# Designing a minibinder against the strand and helix of an ArsR family regulator

The surface covered by this binder was an exposed β-strand, the loop leading into it and a neighbouring helix, near the C-terminus of an ArsR family transcriptional regulator from Chloroflexota.

Target sequence: MNIRTQILNYLEQNGPSTALLLSQSLDRTVADIRYQLKNLLFQKLIHKTLLPQSYFRGRPAAWFALVDSFPEMLYKRLIRGLFGTVTNFANDEQTRKGLVNQISDALIYDFQPVGSPAVRMNQMVSFLEQLGIKVKWEAGKTGPKVLVVKETLSDLTGNPELSIAILIEAIRKLIEKAAGDHPTA

Starting binder, 64 residues: MKEVSRVGDRTYTFEREGDFVTNLIEFDDGSPPKLSVNGPPTDEDALELLREFRREVRRARRRQ

Here is the predicted structure of the unmutated complex.
Amino acid sequence: MNIRTQILNYLEQNGPSTALLLSQSLDRTVADIRYQLKNLLFQKLIHKTLLPQSYFRGRPAAWFALVDSFPEMLYKRLIRGLFGTVTNFANDEQTRKGLVNQISDALIYDFQPVGSPAVRMNQMVSFLEQLGIKVKWEAGKTGPKVLVVKETLSDLTGNPELSIAILIEAIRKLIEKAAGDHPTA
Amino acid sequence: MKEVSRVGDRTYTFEREGDFVTNLIEFDDGSPPKLSVNGPPTDEDALELLREFRREVRRARRRQ
Repeated sequence: MNIRTQILNYLEQNGPSTALLLSQSLDRTVADIRYQLKNLLFQKLIHKTLLPQSYFRGRPAAWFALVDSFPEMLYKRLIRGLFGTVTNFANDEQTRKGLVNQISDALIYDFQPVGSPAVRMNQMVSFLEQLGIKVKWEAGKTGPKVLVVKETLSDLTGNPELSIAILIEAIRKLIEKAAGDHPTA
Repeated sequence: MKEVSRVGDRTYTFEREGDFVTNLIEFDDGSPPKLSVNGPPTDEDALELLREFRREVRRARRRQ
């Protein structure tokens, strides 16, 4: 695998990094890494992060990230603005339920499980992880139980109550697709 | 059906809607909530989940 591909894969898996960390992690010289980083910057596949205080203090290091990891701040601000606006106008229970239903559908629309019930539940876990939602599930006499370990929706929206309602509805729909007619053993 | 209990800085919510039961613990300090979703339960299974919820609330109150 060439050094360019190794750098891009590392940044995708590990997030922003420095030339030194890439050199150490990929077992390449710092000079080779810097040359490739220069080319990737020119091609706009990566960008430098802005750390003005750290850049001028101590031992500053330039951090490099995939372009697709930005503009994260813009997306977060837009999402929070939209959620704030919509919740200000969603004053009744039926409007809120409709909002929860539509957003949960948009989150899960392409979940298409196949295989045995246990395999389908594992596919649900992988599907949610791609959305930044870490869950565990277990079979039991009371049906499948899904425990939410970590979720990013509440911080992203700035609205924990609405985010939890959306998450509950999304998980209900996923369980129905994964285990509705074929309960897990 | 919905049952809510406050214990100190925590709010415990049990809710059954249709074939699903949710258990939620919320924290006043803004810590991430704890959420589980069970489904699809029978009425008997939902009663057992409600008993477990009530036991957890009682344990939390003893720690206050």

Structures and outcomes were all computed rather than measured, with each effect reflecting how a model judged the predicted interface. Every candidate was built from and compared with the template, meaning the best design up to that point.

## The face of the target helix

The first candidate combined E17G and L24Y. Binder E17, on strand 2, had formed a salt bridge with target R172, while L24, on strand 3, lay against target I164. Predicted affinity decreased, and no reliable pose emerged. Either the missing charge or the bulkier ring could have been responsible.

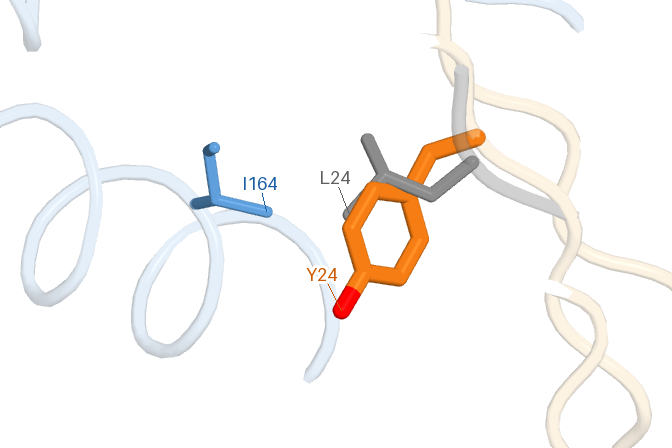
L24Y near target I164, with the old side chain gray, the new one orange and the target blue, as in every close-up. In every panel, a dashed line is a polar contact in that particular model; only those that persist from model to model count as bonds in the text.

E17R changed only the salt-bridge partner of target R172. Computed binding went down, again without a trustworthy pose. Replacing an attraction with two neighbouring positive charges was the likely cost.

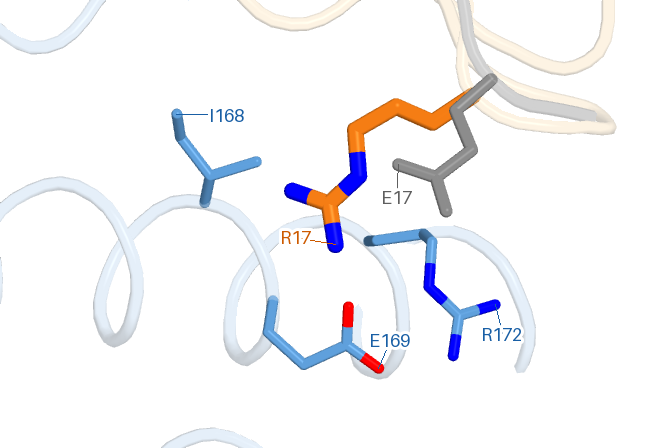
E17R with target I168, E169 and R172.

Next came F20E with V37Y. Binder F20 had rested on target R172, I175 and E176, and V37, on strand 4, had made a backbone hydrogen bond with V146 and touched I171. Predicted affinity fell sharply, leaving the placement uncertain. Glutamate may have suited the greasy I175 and acidic E176 poorly, and tyrosine may have crowded the space beside I171.

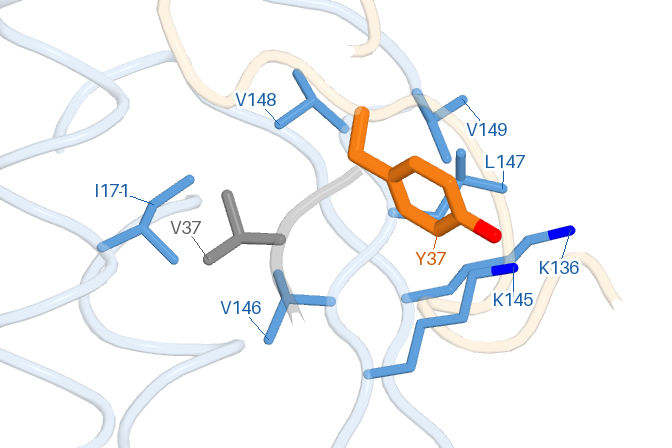
V37Y overlaid on the template's pose, near target V146, V148 and I171.

F20L put a smaller hydrophobic side chain in place of the ring on target R172, I175 and E176. Predicted affinity decreased, and the model could not place the binder with confidence. Leucine probably covered less of the helix.

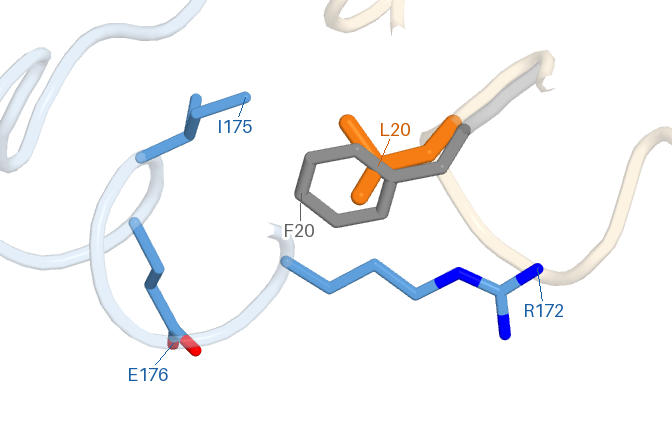
F20L with target R172, I175 and E176.

Another candidate paired F20E, at that same helix contact, with N38T. Binder N38 had hydrogen-bonded to target T142 and leaned on K145. Computed binding went down steeply, with no dependable pose. Both large drops involving F20E cast suspicion on that swap, though it was never tried alone.

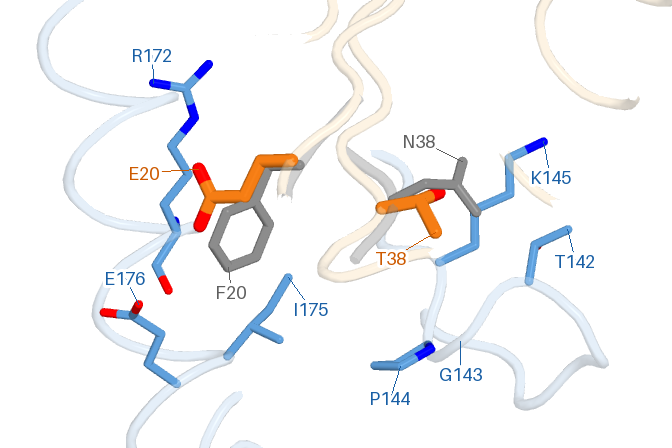
F20E and N38T overlaid on the template's pose, near target T142, K145, R172, I175 and E176.

E17P put proline where the binder had reached target R172. The result was a large fall in predicted affinity and an unresolved pose. Besides removing the charge, proline lacks a backbone NH and may have disrupted strand 2.

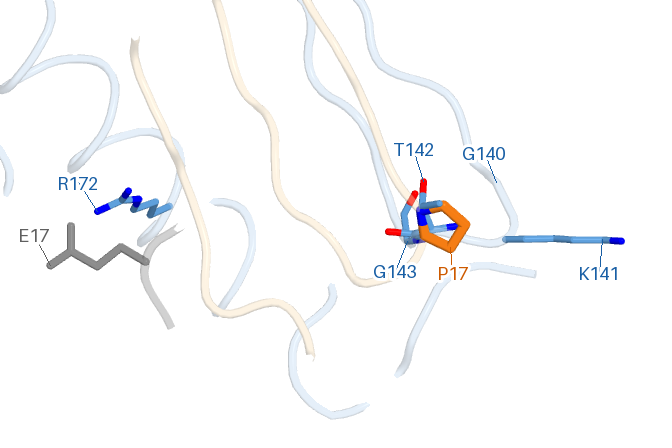
E17P overlaid on the template's pose, with target R172 and the G140–G143 loop.

## The paired strands and the patch around I164

L35I and S36E both lay in binder strand 4. L35 had shared a backbone hydrogen bond with target V148 and nestled among V148, L167 and I168, while S36 touched K145. Predicted affinity held about level, so the template stayed. I35 kept the backbone bond but traded L167 for I164, and E36 formed a salt bridge with K145. Exposed salt bridges often add little because water competes for both charges, although the swaps might also have offset each other.

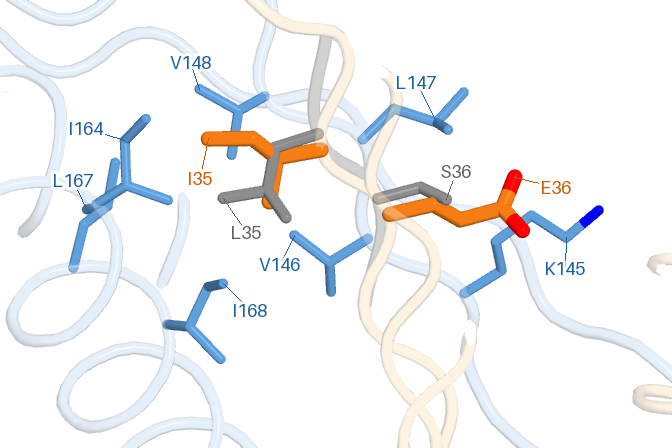
L35I and S36E with target K145, V148, I164, L167 and I168.

L24D replaced the leucine against target I164 with a short acid. Computed binding went down, and no convincing pose was found. A carboxylate was presumably a poor partner for that nonpolar side chain.

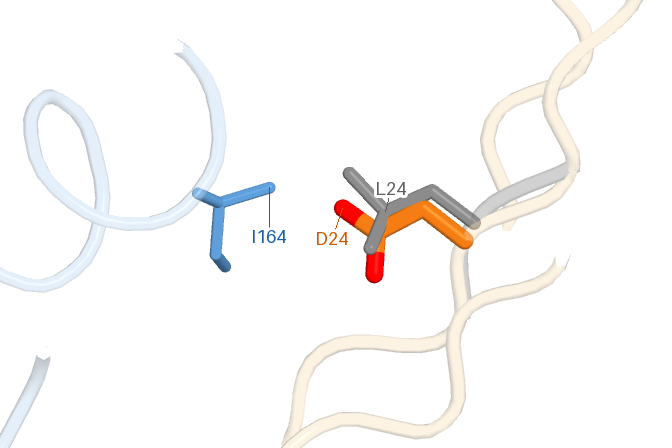
L24D beside target I164.

P33F and P41V exchanged two loop prolines of the binder. P33 had touched target I164, and P41 only grazed T142. Predicted affinity rose, and this candidate became the template. F33 spread across E151, I164 and L167, whereas V41 still only brushed T142. Wider coverage by the ring was the likelier explanation, but neither swap was isolated.

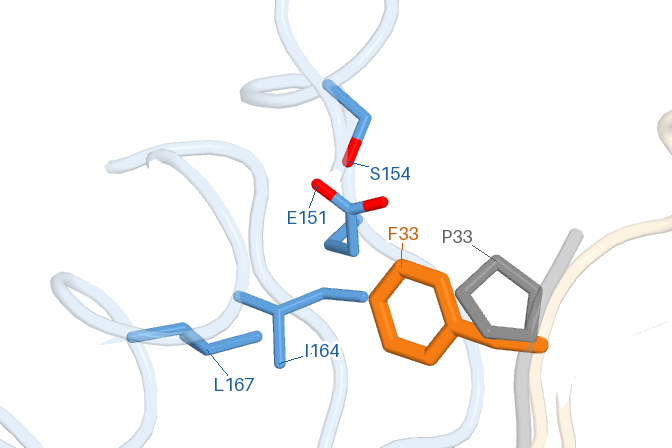
P33F with target E151, S154, I164 and L167.

E26D came with L35Y. Binder E26 had skimmed target I164, and L35 sat against V148, L167 and I168. Predicted affinity decreased. D26 made no steady contact, and Y35 kept the backbone bond but shifted from L167 to I164. Although S36 gained L147 and V37 gained I168, L24 lost I164 and F33 lost E151 and L167. The tyrosine may have crowded its neighbours off the patch.

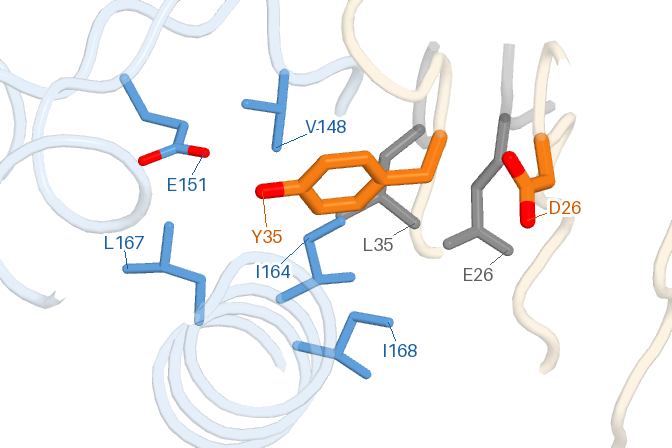
L35Y and E26D with target V148, E151, I164, L167 and I168.

V37I and D45E each added one carbon. In this template, binder V37 paired with target V146 and touched I171 and I175, while D45, on the binder's helix, met T142. Computed binding was essentially unchanged, and neither swap was kept. Both new residues retained the old contacts, and E17 added packing against R172. The extra length apparently found little more to grip.

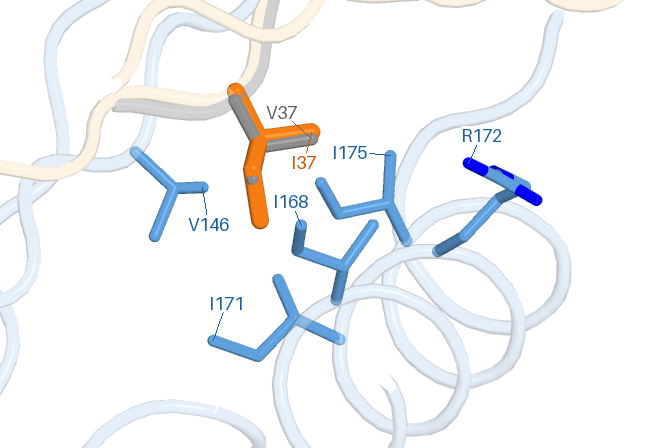
V37I with target V146, I168, I171 and I175.

## The loop beside P144 and the flanking contacts

P40Q altered a binder loop residue that had only lightly touched target T142, G143 and P144. Predicted affinity increased, making this the new template. Q40 settled against P144 and hydrogen-bonded to the backbone of A179, and E17 gained packing on R172. Glutamine's reach and its amide, which can donate hydrogen bonds, probably let it tie the loop to the end of the target helix.

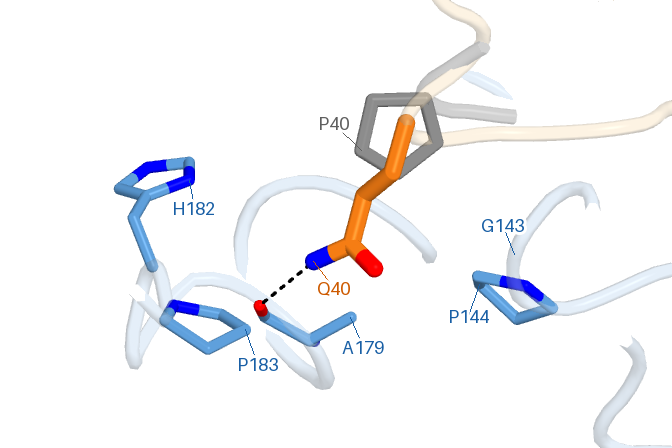
P40Q with target G143, P144 and A179.

F20Y and N38M changed the binder's ring on target R172, I175 and E176, and its hydrogen-bond partner for T142. Computed binding went down. Y20 gained a hydrogen bond to the backbone of R172 but left E176, M38 kept only K145, and L35 lost L167. The new bond seemingly did not repay those losses, though the swaps could not be judged separately.

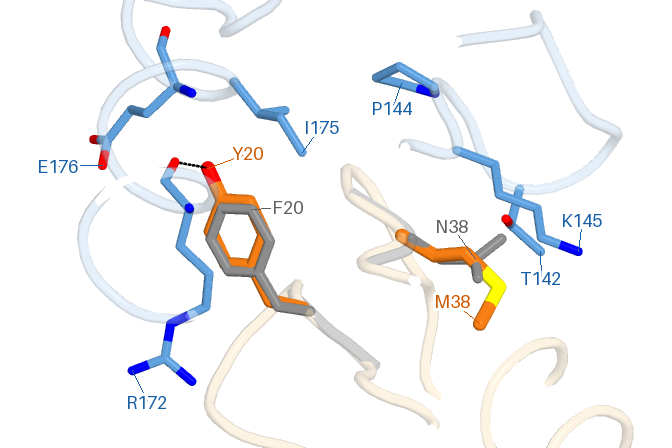
F20Y and N38M with target T142, K145, R172, I175 and E176.

V37I returned alongside Q40E. Binder V37 had contacted target V146, I171 and I175, and Q40 had bridged P144 and A179. Predicted affinity fell. I37 lost I175, while E40 stayed on P144 without the A179 bond. T22 gained a hydrogen bond to R172 as E17 lost its packing there. Since V37I had been tolerated in an earlier pair, suspicion fell mainly on Q40E, whose carboxylate cannot donate to a backbone carbonyl.

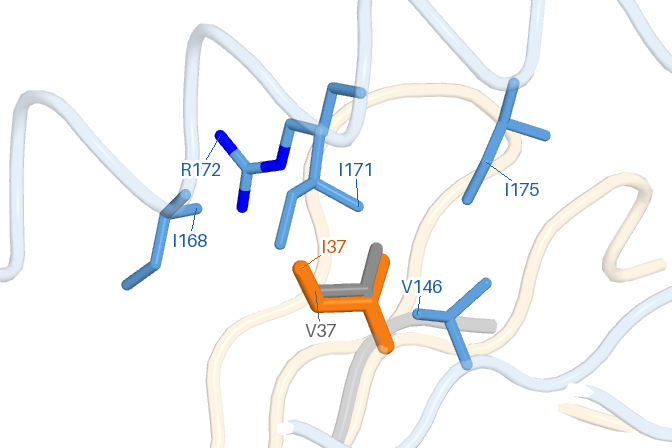
V37I with target V146, I171, R172 and I175.

S36T added a methyl group to a binder residue that now only skirted target K145, V146 and L147. Predicted affinity decreased. T36 rested against K145, but E17 lost its packing on R172 and T22 left I168. The local contacts did not explain those distant losses.

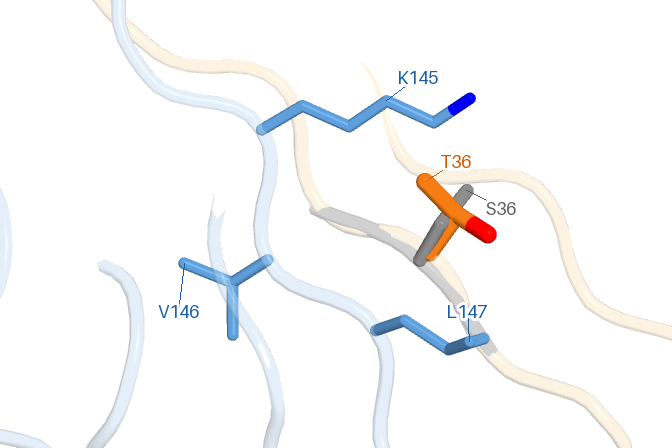
S36T with target K145, V146 and L147.

F20L was tried on the updated template, where the ring still spanned target R172, I175 and E176. Computed binding went down here too. L20 reached only R172, V37 lost I175 and E17 lost its packing on R172, although Q40 gained packing on A179. This supported the idea that leucine covered too little of the helix.

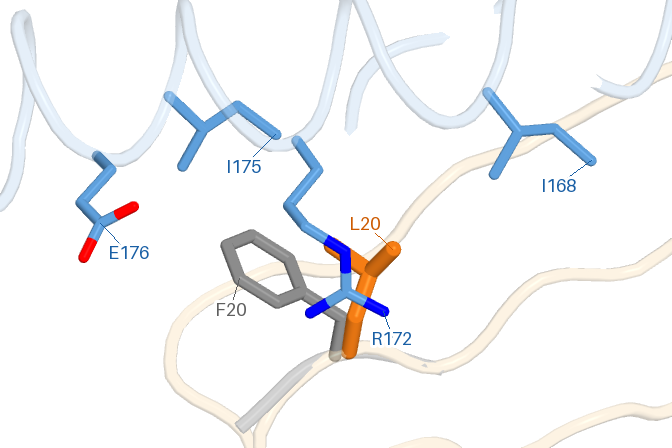
F20L with target I168, R172, I175 and E176.

L24M and E26H changed two binder residues that both lay against target I164 in this template. Predicted affinity fell. M24 kept that contact, but H26 had no lasting partner. P32 gained I164, S36 gained L147 and T22 hydrogen-bonded to R172, yet F33 lost E151 and I164, and E17 lost its packing on R172. Displacement of F33 was a plausible cause, traceable to neither swap alone.

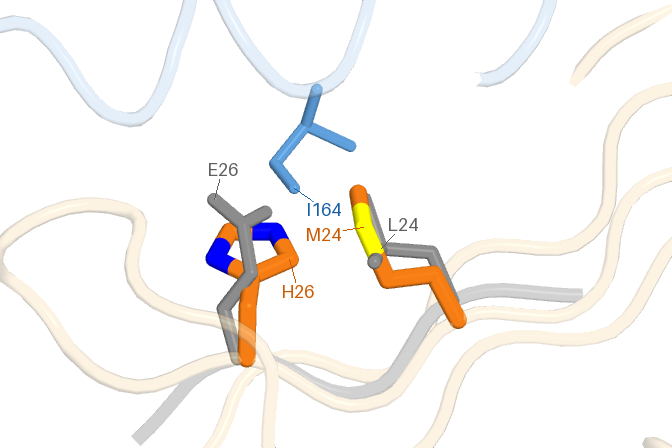
L24M and E26H beside target I164.

## The whole interface

The best design carried P33F, P40Q and P41V. Its interface was modelled with confidence, and its predicted affinity was far above that of the start.

Final binder: MKEVSRVGDRTYTFEREGDFVTNLIEFDDGSPFKLSVNGQVTDEDALELLREFRREVRRARRRQ

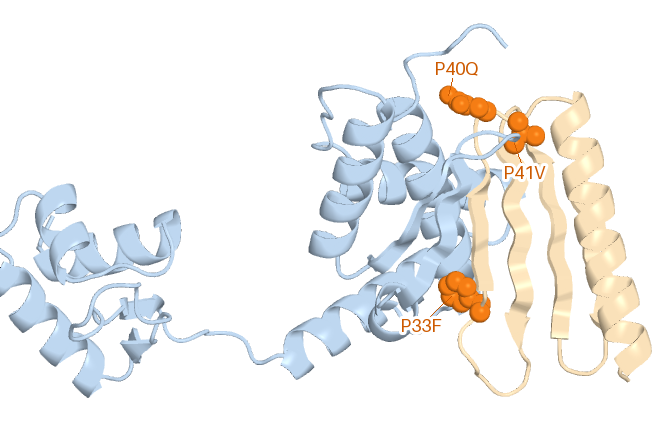
The final complex, with the target pale blue, the binder pale orange and the side chains changed from the start as orange spheres.

The predictions favored a binder that paired its backbone with target P144, V146 and V148 through G39, V37 and L35. Medium aliphatic side chains suited binder positions 35 and 37, where isoleucine was tolerated in some pairings and candidates with tyrosine fared worse. Along the target helix, the preferred arrangement was leucine at 24 and phenylalanine at 33 over the I164 patch, T22 on I168, phenylalanine at 20 across R172, I175 and E176, and glutamate at 17 opposite R172. At the loop end, the model favored neutral amides, with N38 bonding to target T142 and Q40 to the backbone of A179.

The computed results argued against proline or a positive charge at binder position 17, a smaller side chain at 20, aspartate at 24 and threonine at 36. Acids at 20 and 40 also looked unfavorable, though they were only tried in combination. Gaining a contact did not reliably raise predicted affinity, particularly when existing packing was lost elsewhere.